# Antibody replacements at the surface of an ANTAR domain-containing protein

The starting antibody Fv covered a patch of helices and connecting loops on an ANTAR domain-containing protein from Pseudomonadota. This surface offered exposed backbone, charged side chains and small hydrophobic spots. All structures and binding effects described here were computed, and only experiments could confirm them.

Target: MEDAAMNLQRTIEIARTAARMGGPGPLSTGEALTAALVLNRHDWLAEMGYTIAQALDRIDSDTAQHLRDAERVLRLEVP

Starting design: VH: QVQLVQSGAEVKKPGSSVKVSCKASGGTFSVREFHWVRQAPGQGLEWIGRIIPDRDVKNYNQKFKGRATITADKSTSTAYMELSSLRSEDTAVYYCARVKEEGGPNFLYWGQGTLVTVSS VL: QIQLTQSPSSLSASVGDRVTITCSASSSVSFLYWYQQKPGKAPKAWIYYTSNLESGVPSRFSGSGSGTDYTLTISSLQPEDFATYYCQQANRFPLTFGGGTKVEIK

Predicted starting complex, target first:
């Protein structure tokens, strides 16, 4: 099983990558949903056809545990 | 468990087209990503494109300049890749692959490969 | 597109040797993926997100790197490690692979 610190770092890097690209780009569906949730991109969720609840249901529960902390980190980096 | 079973080997003439199928079983088909990757004899891996059937999202490697067409049939859980205007350099094993759900576009599940030989 | 250059293209080493394979990207990437392929078989996912081993991958394998420079290391080469290893990026379309590194056992 992955270290909890590695899972948070991975979640941050997925979202950071999407922010830099201005969209999810070649990210997988799970990664794209994770990035949209972390970055509060409701427009990305809508374009992918997901509600917040559906996105939370689709992503790994370990990833979901890190959304709050990842958002906090990226709020300091991305406007 | 997820299994990807591809159609059989094909021998084609230059200028013709080939359509390779990839039938998925186990897991959910329409919400997953399916990719096509080829490997010429003795050479490395080359990405062709992807499809996400649920949203009809497609992305292609521009190297194929519109010759590749990737489709899916949800009712049969089958993805397809068609390559037109075949050349001898298109001789390769064509793989379908499915990404790991949360682990990014790393290809966790692979079909057995379909050898396409283009010769006159 | 992002080009990935693997080095060496091939190598021959003895059982027990430490083996290091490098993958250099033409521009910065966030993560790197590694695959093992044996002759006549489809590739197998080996390492994802730079350093995470896929299920069933022996602990003698490790991955590291950042930016443009990444490595796969086998701490003590075993006979079953004979294969070609490919790196892959997914930072930009098209997805690209390195040219491969063929590892042979002496």
């Amino acid at each position: 099983m992955e270290d909890a610190a590695m899972n948070l770092q991975r979640t941050i890097e997925i979202a950071r990558t999407a922010a830099r690209m201005g969209g999810p780009g070649p990210l997988s569906t799970g990664e794209a949903l994770t990035a949209a949730l972390v970055l509060n991109r409701h427009d990305w969720l809508a374009e992918m056809g997901y509600t917040i609840a559906q996105a939370l249901d689709r992503i790994d529960s370990d990833t979901a545990q890190h959304l709050r902390d990842a958002e906090r980190v990226l709020r300091l980096e991305v406007p | 468990q997820v299994q990807l079973v591809q159609s059989g080997a094909e021998v084609k003439k230059p200028g013709s087209s080939v359509k390779v199928s990839c039938k998925a079983s186990g897991g959910t088909f329409s919400v997953r990503e399916f990719h096509w990757v080829r490997q010429a004899p003795g050479q490395g891996l080359e990405w062709i494109g992807r499809i996400i059937p649920d949203r009809d999202v497609k992305n292609y490697n521009q190297k194929f300049k519109g010759r590749a067409t990737i489709t899916a049939d949800k009712s049969t859980s089958t993805a397809y890749m068609e390559l037109s205007s075949l050349r001898s350099e298109d001789t390769a094993v064509y793989y379908c692959a499915r990404v790991k759900e949360e682990g990014g576009p790393n290809f966790l599940y692979w079909g057995q490969g379909t050898l396409v030989t283009v010769s006159s | 597109q992002i080009q990935l250059t693997q080095s060496p293209s091939s190598l021959s080493a003895s059982v027990g040797d430490r083996v290091t394979i490098t993958c250099s990207a033409s521009s910065s990437v966030s993560f790197l993926y590694w695959y093992q392929q044996k002759p006549g078989k489809a590739p197998k996912a080996w390492i994802y997100y730079t350093s995470n081993l896929e299920s069933g991958v022996p602990s003698r394998f490790s991955g590291s790197g950042s930016g443009t420079d990444y490595t796969l290391t086998i701490s003590s080469l075993q006979p079953e490690d004979f294969a070609t290893y490919y790196c892959q990026q997914a930072n930009r379309f098209p997805l690209t692979f390195g040219g491969g590194t063929k590892v042979e056992i002496k």

Binder residues carry the prefix H: (heavy chain) or L: (light chain), and target residues carry none. Numbering is sequential along each chain. Each round was built on, and compared with, the reference, meaning the best design up to that point.

## Heavy-chain loops facing S28 and R58

In round 1, P to W at position H:105, in CDR-H3, gave a poorer predicted binder. Proline had only grazed the target, whereas tryptophan lay against L27 and S28 and hydrogen-bonded to the P26 and L27 backbone. The binder shifted, gaining some polar contacts but losing hydrogen bonds from H:R50, H:E102 and L:S30, which suggested that the ring did not fit without disturbing its surroundings.

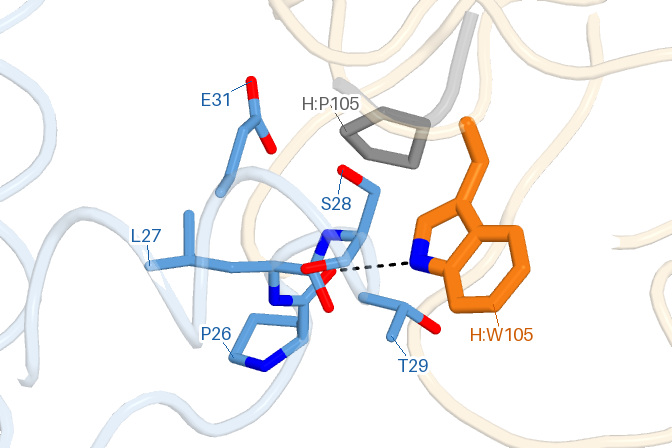
P to W at H:105 near P26, L27, S28 and E31, with the old side chain gray, the new one orange and target residues blue. Here and below, any dashes link polar atoms that lie close in one sampled model; some don't hold up in repeat predictions, and the text doesn't count them.

Round 2, V to I at position H:31 in CDR-H1, left predicted binding about the same and was not kept. A backbone hydrogen bond to R58 gave way to packing against that residue, apparently an even trade.

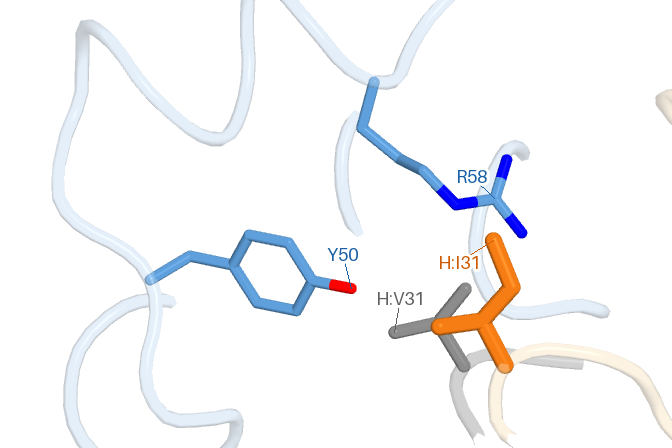
V to I at H:31, beside Y50 and R58.

Round 3 combined R to V at position H:55 with E to D at position H:101, producing a better predicted binder that became the reference. In CDR-H2, arginine had rested on M48, while valine settled against G49 and Y50. In CDR-H3, the shorter aspartate kept the R58 salt bridge and added backbone-mediated hydrogen bonds with S28 and G30, despite lying near the like-charged D3. H:R32 also gained salt bridges to E2 and D3. The added polar contacts may have helped, but neither replacement was tested alone.

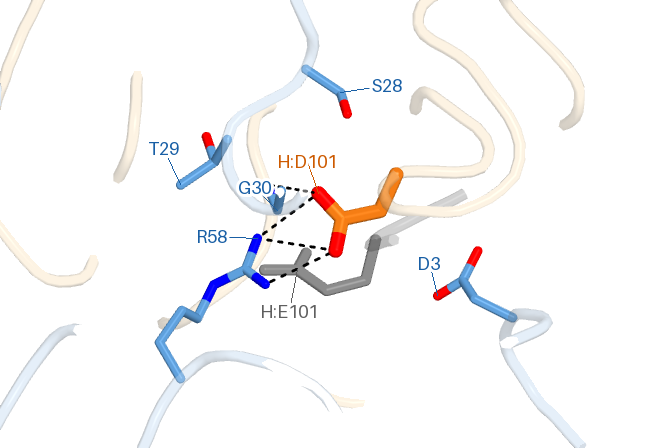
E to D at H:101, among D3, S28, G30 and R58.

## Contacts around the P26 loop

In round 4, P to V at position H:105 and F to Y at position L:93 made a poorer predicted binder. Proline, which by then packed against L27 and S28, gave way to a valine that scarcely met them. In CDR-L3, phenylalanine had covered G25 and P26, but the more polar tyrosine held no stable contact. Either loss could have been responsible.

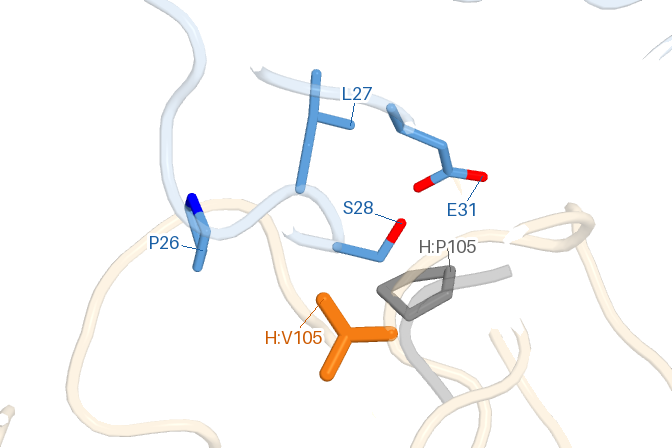
P to V at H:105, with P26, L27, S28 and E31.

Round 5 paired R to V at position L:92 with F to L at position L:93, and the result was a far poorer predicted binder. The arginine had only brushed P26, next to the phenylalanine's packing site. The variant could not be placed reliably on the target, so losing the aromatic ring was only one possible cause.

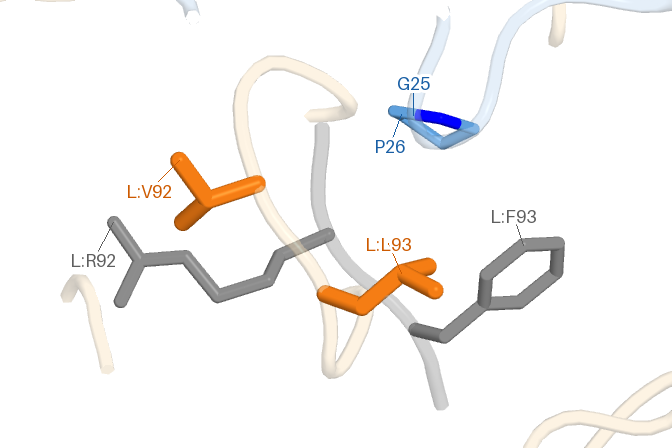
R to V at L:92 and F to L at L:93, near G25 and P26.

T to Y at position H:28 and E to Q at position H:33, both in CDR-H1, yielded a much poorer predicted binder in round 6. Threonine had hardly reached E2, while glutamate had packed against S28 and hydrogen-bonded to the T29 backbone. An amide generally accepts hydrogen bonds less strongly than a carboxylate, but with no dependable model of the complex, neither replacement could be singled out.

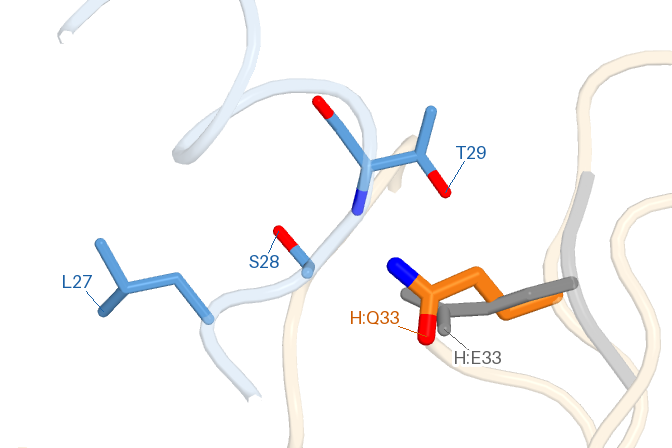
E to Q at H:33, overlaid on the earlier design's pose beside L27, S28 and T29.

Round 7, S to G at position L:30 with A to R at position L:90, also gave a far poorer predicted binder. Serine had lightly touched T17, and alanine P26 and L27. No trustworthy binding orientation emerged, and these faint contacts did not explain the drop, although arginine may have crowded the loop.

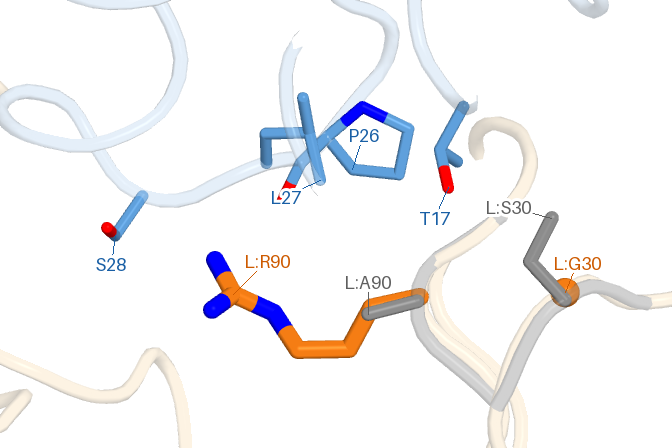
S to G at L:30 and A to R at L:90, overlaid on the earlier design's pose near T17, P26 and L27.

## The stretch from D57 to T63

In round 8, E to L at position H:102 and P to Y at position H:105 produced a poorer predicted binder. Glutamate had nestled against M6, G30, I59 and D60, hydrogen-bonding to T63 and the D60 backbone. Leucine, whose side chain cannot make such bonds, merely skimmed E31. Tyrosine preserved the packing against L27 and S28, but the binder shifted. Both the lost polar anchor and the added bulk were plausible causes.

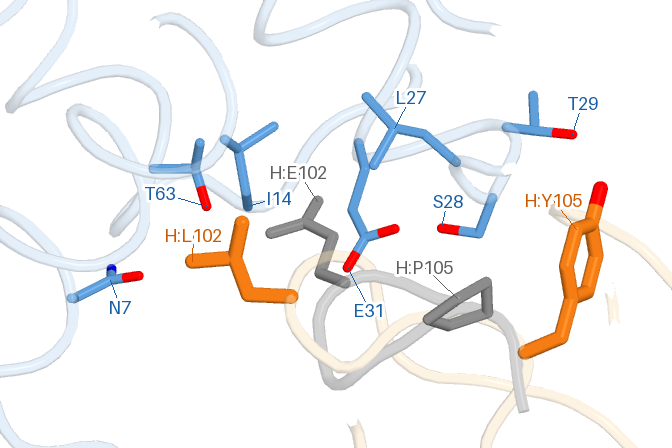
E to L at H:102 and P to Y at H:105, with L27, S28, E31 and T63.

Round 9 introduced V to R at position H:31 and V to K at position H:57, and this better predicted binder became the reference. Arginine retained valine's contacts with R58 and reached D57, forming a salt bridge and a hydrogen bond to its backbone. In CDR-H2, lysine exchanged a marginal contact with M48 for a hydrogen bond to the E47 backbone. Long, positive side chains seemed to suit oxygen atoms that valine could not engage.

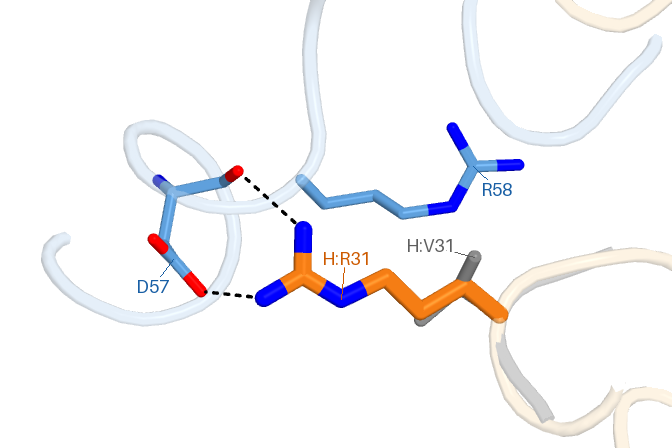
V to R at H:31, beside D57 and R58.

## The light chain along the R10 helix

N to I at position L:91, in round 10, made neither a better nor a poorer predicted binder and was not retained. Both side chains leaned on M21, so extra hydrophobicity appeared to add little.

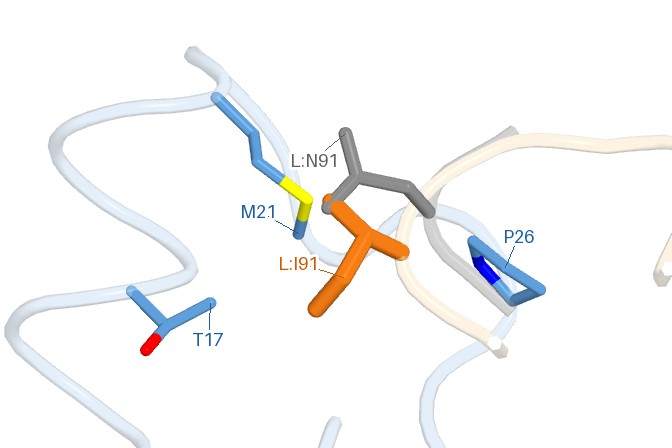
N to I at L:91, near T17, M21 and P26.

In round 11, Y to D at position L:49 in CDR-L2 gave a comparable predicted binder, and the reference stood. Tyrosine had packed against R10, I14 and E31 and hydrogen-bonded to E31. Aspartate instead formed a salt bridge with R10, which, along with new heavy-chain contacts, may have offset the loss.

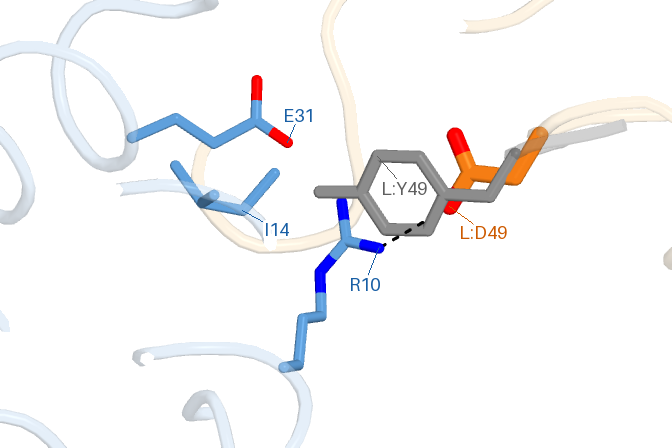
Y to D at L:49, with R10, I14 and E31.

## CDR-H2 and the segment from E47 to Y50

Round 12 joined V to I at position H:55 with K to Q at position H:100, giving a poorer predicted binder. Isoleucine kept valine's contact with Y50 but not with G49. At H:100 both residues made only glancing contact, though a positive charge near D3 was removed. The two effects could not be separated.

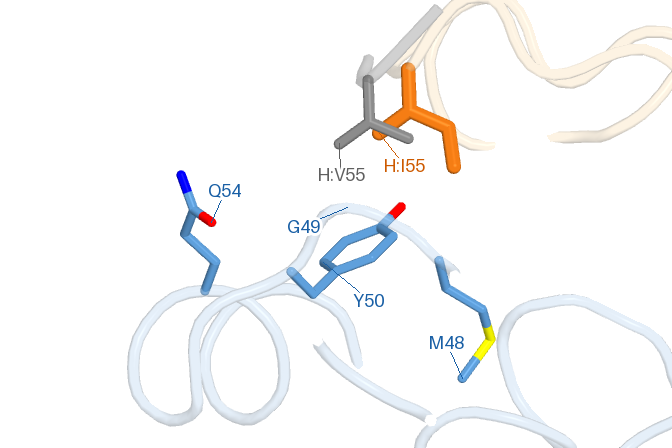
V to I at H:55, near M48, G49 and Y50.

Reverting K to V at position H:57 in round 13 made a poorer predicted binder. The hydrogen bond to the E47 backbone disappeared, leaving only slight contact with M48. This isolated a contribution from the lysine, while that of H:R31 remained unresolved.

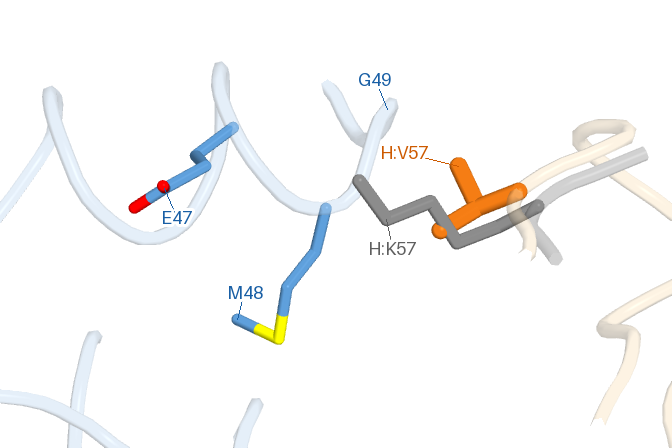
K to V at H:57, beside E47, M48 and G49.

## The CDR3 loops against G25 to E31

In round 14, P to S at position H:105 gave a better predicted binder and a new reference. Proline had simply rested against L27, whereas serine hydrogen-bonded to E31 and the S28 backbone. A small polar residue probably satisfied these groups without crowding them.

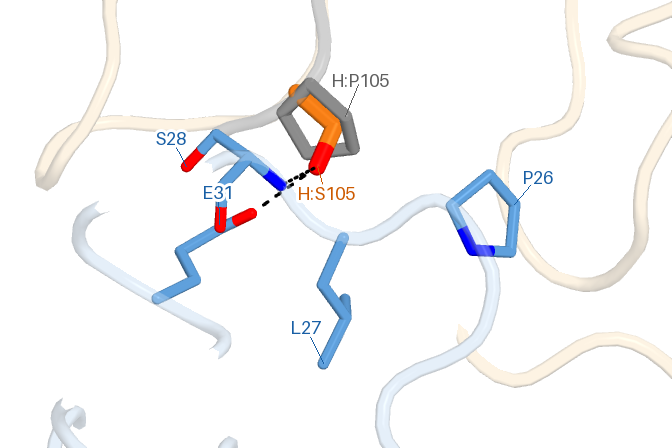
P to S at H:105, with P26, L27, S28 and E31.

Round 15, G to E at position H:27 with S to F at position H:105, resulted in a far poorer predicted binder. Glycine had grazed E2, and glutamate found no lasting partner. Phenylalanine exchanged serine's hydrogen bonds for packing against P26 and L27, and H:V2 and H:R98 lost contacts with E2. Bulk at H:105, repulsion near the acidic N-terminus, or both may have been responsible.

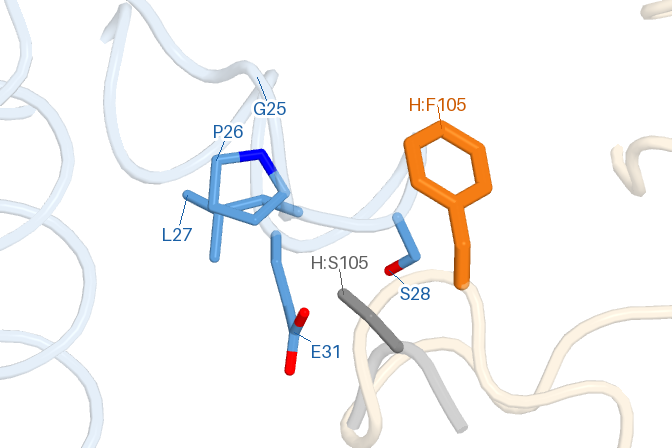
S to F at H:105, with P26, L27, S28 and E31.

With F to I at position L:93, round 16 produced a poorer predicted binder. Isoleucine still met P26 but no longer G25, and heavy-chain contacts with E2 were lost. The flat, nonpolar ring probably fitted this glycine-proline surface better than a branched chain.

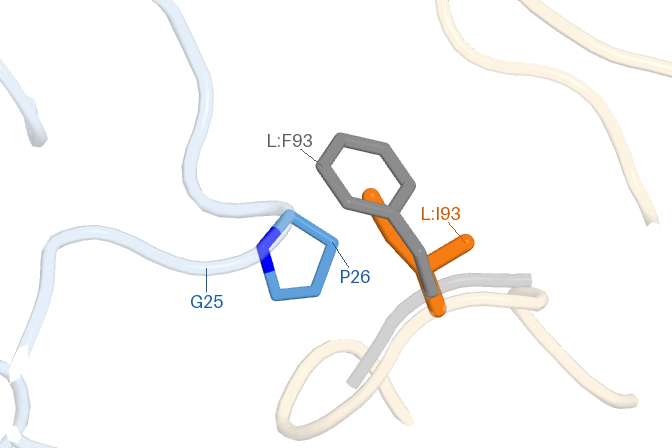
F to I at L:93, beside G25 and P26.

## The complete interface

The round 14 design was the best overall, a far better predicted binder than the start, with a confidently modelled interface. Its replacements were H:R31, H:V55, H:K57, H:D101 and H:S105.

Final design: VH: QVQLVQSGAEVKKPGSSVKVSCKASGGTFSRREFHWVRQAPGQGLEWIGRIIPDVDKKNYNQKFKGRATITADKSTSTAYMELSSLRSEDTAVYYCARVKDEGGSNFLYWGQGTLVTVSS VL: QIQLTQSPSSLSASVGDRVTITCSASSSVSFLYWYQQKPGKAPKAWIYYTSNLESGVPSRFSGSGSGTDYTLTISSLQPEDFATYYCQQANRFPLTFGGGTKVEIK

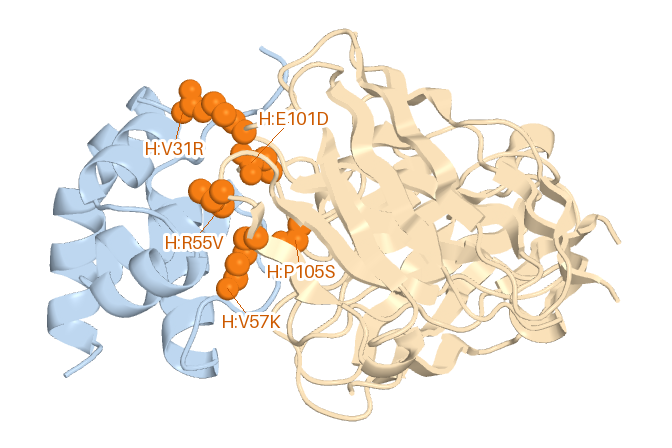
The final complex, with the target pale blue, the binder pale orange and side chains that differ from the start as orange spheres.

The predictions favored polar contacts with exposed target backbone, flanked by close packing. Single replacements supported a small hydrogen-bonding residue at H:105 for S28 and E31, lysine at H:57 for E47, and phenylalanine at L:93 over G25 and P26. Paired replacements pointed less firmly to arginine at H:31 for D57, valine at H:55 against Y50, aspartate at H:101 by G30 and R58, and glutamates at H:33 for T29 and H:102 for D60 and T63. L:49 and L:91 each tolerated the alternative tried. The predictions argued against bulky or branched hydrophobic residues at H:105 and against replacing L:F93, and more tentatively against removing those glutamates, putting arginine at L:90 or adding an acid at H:27.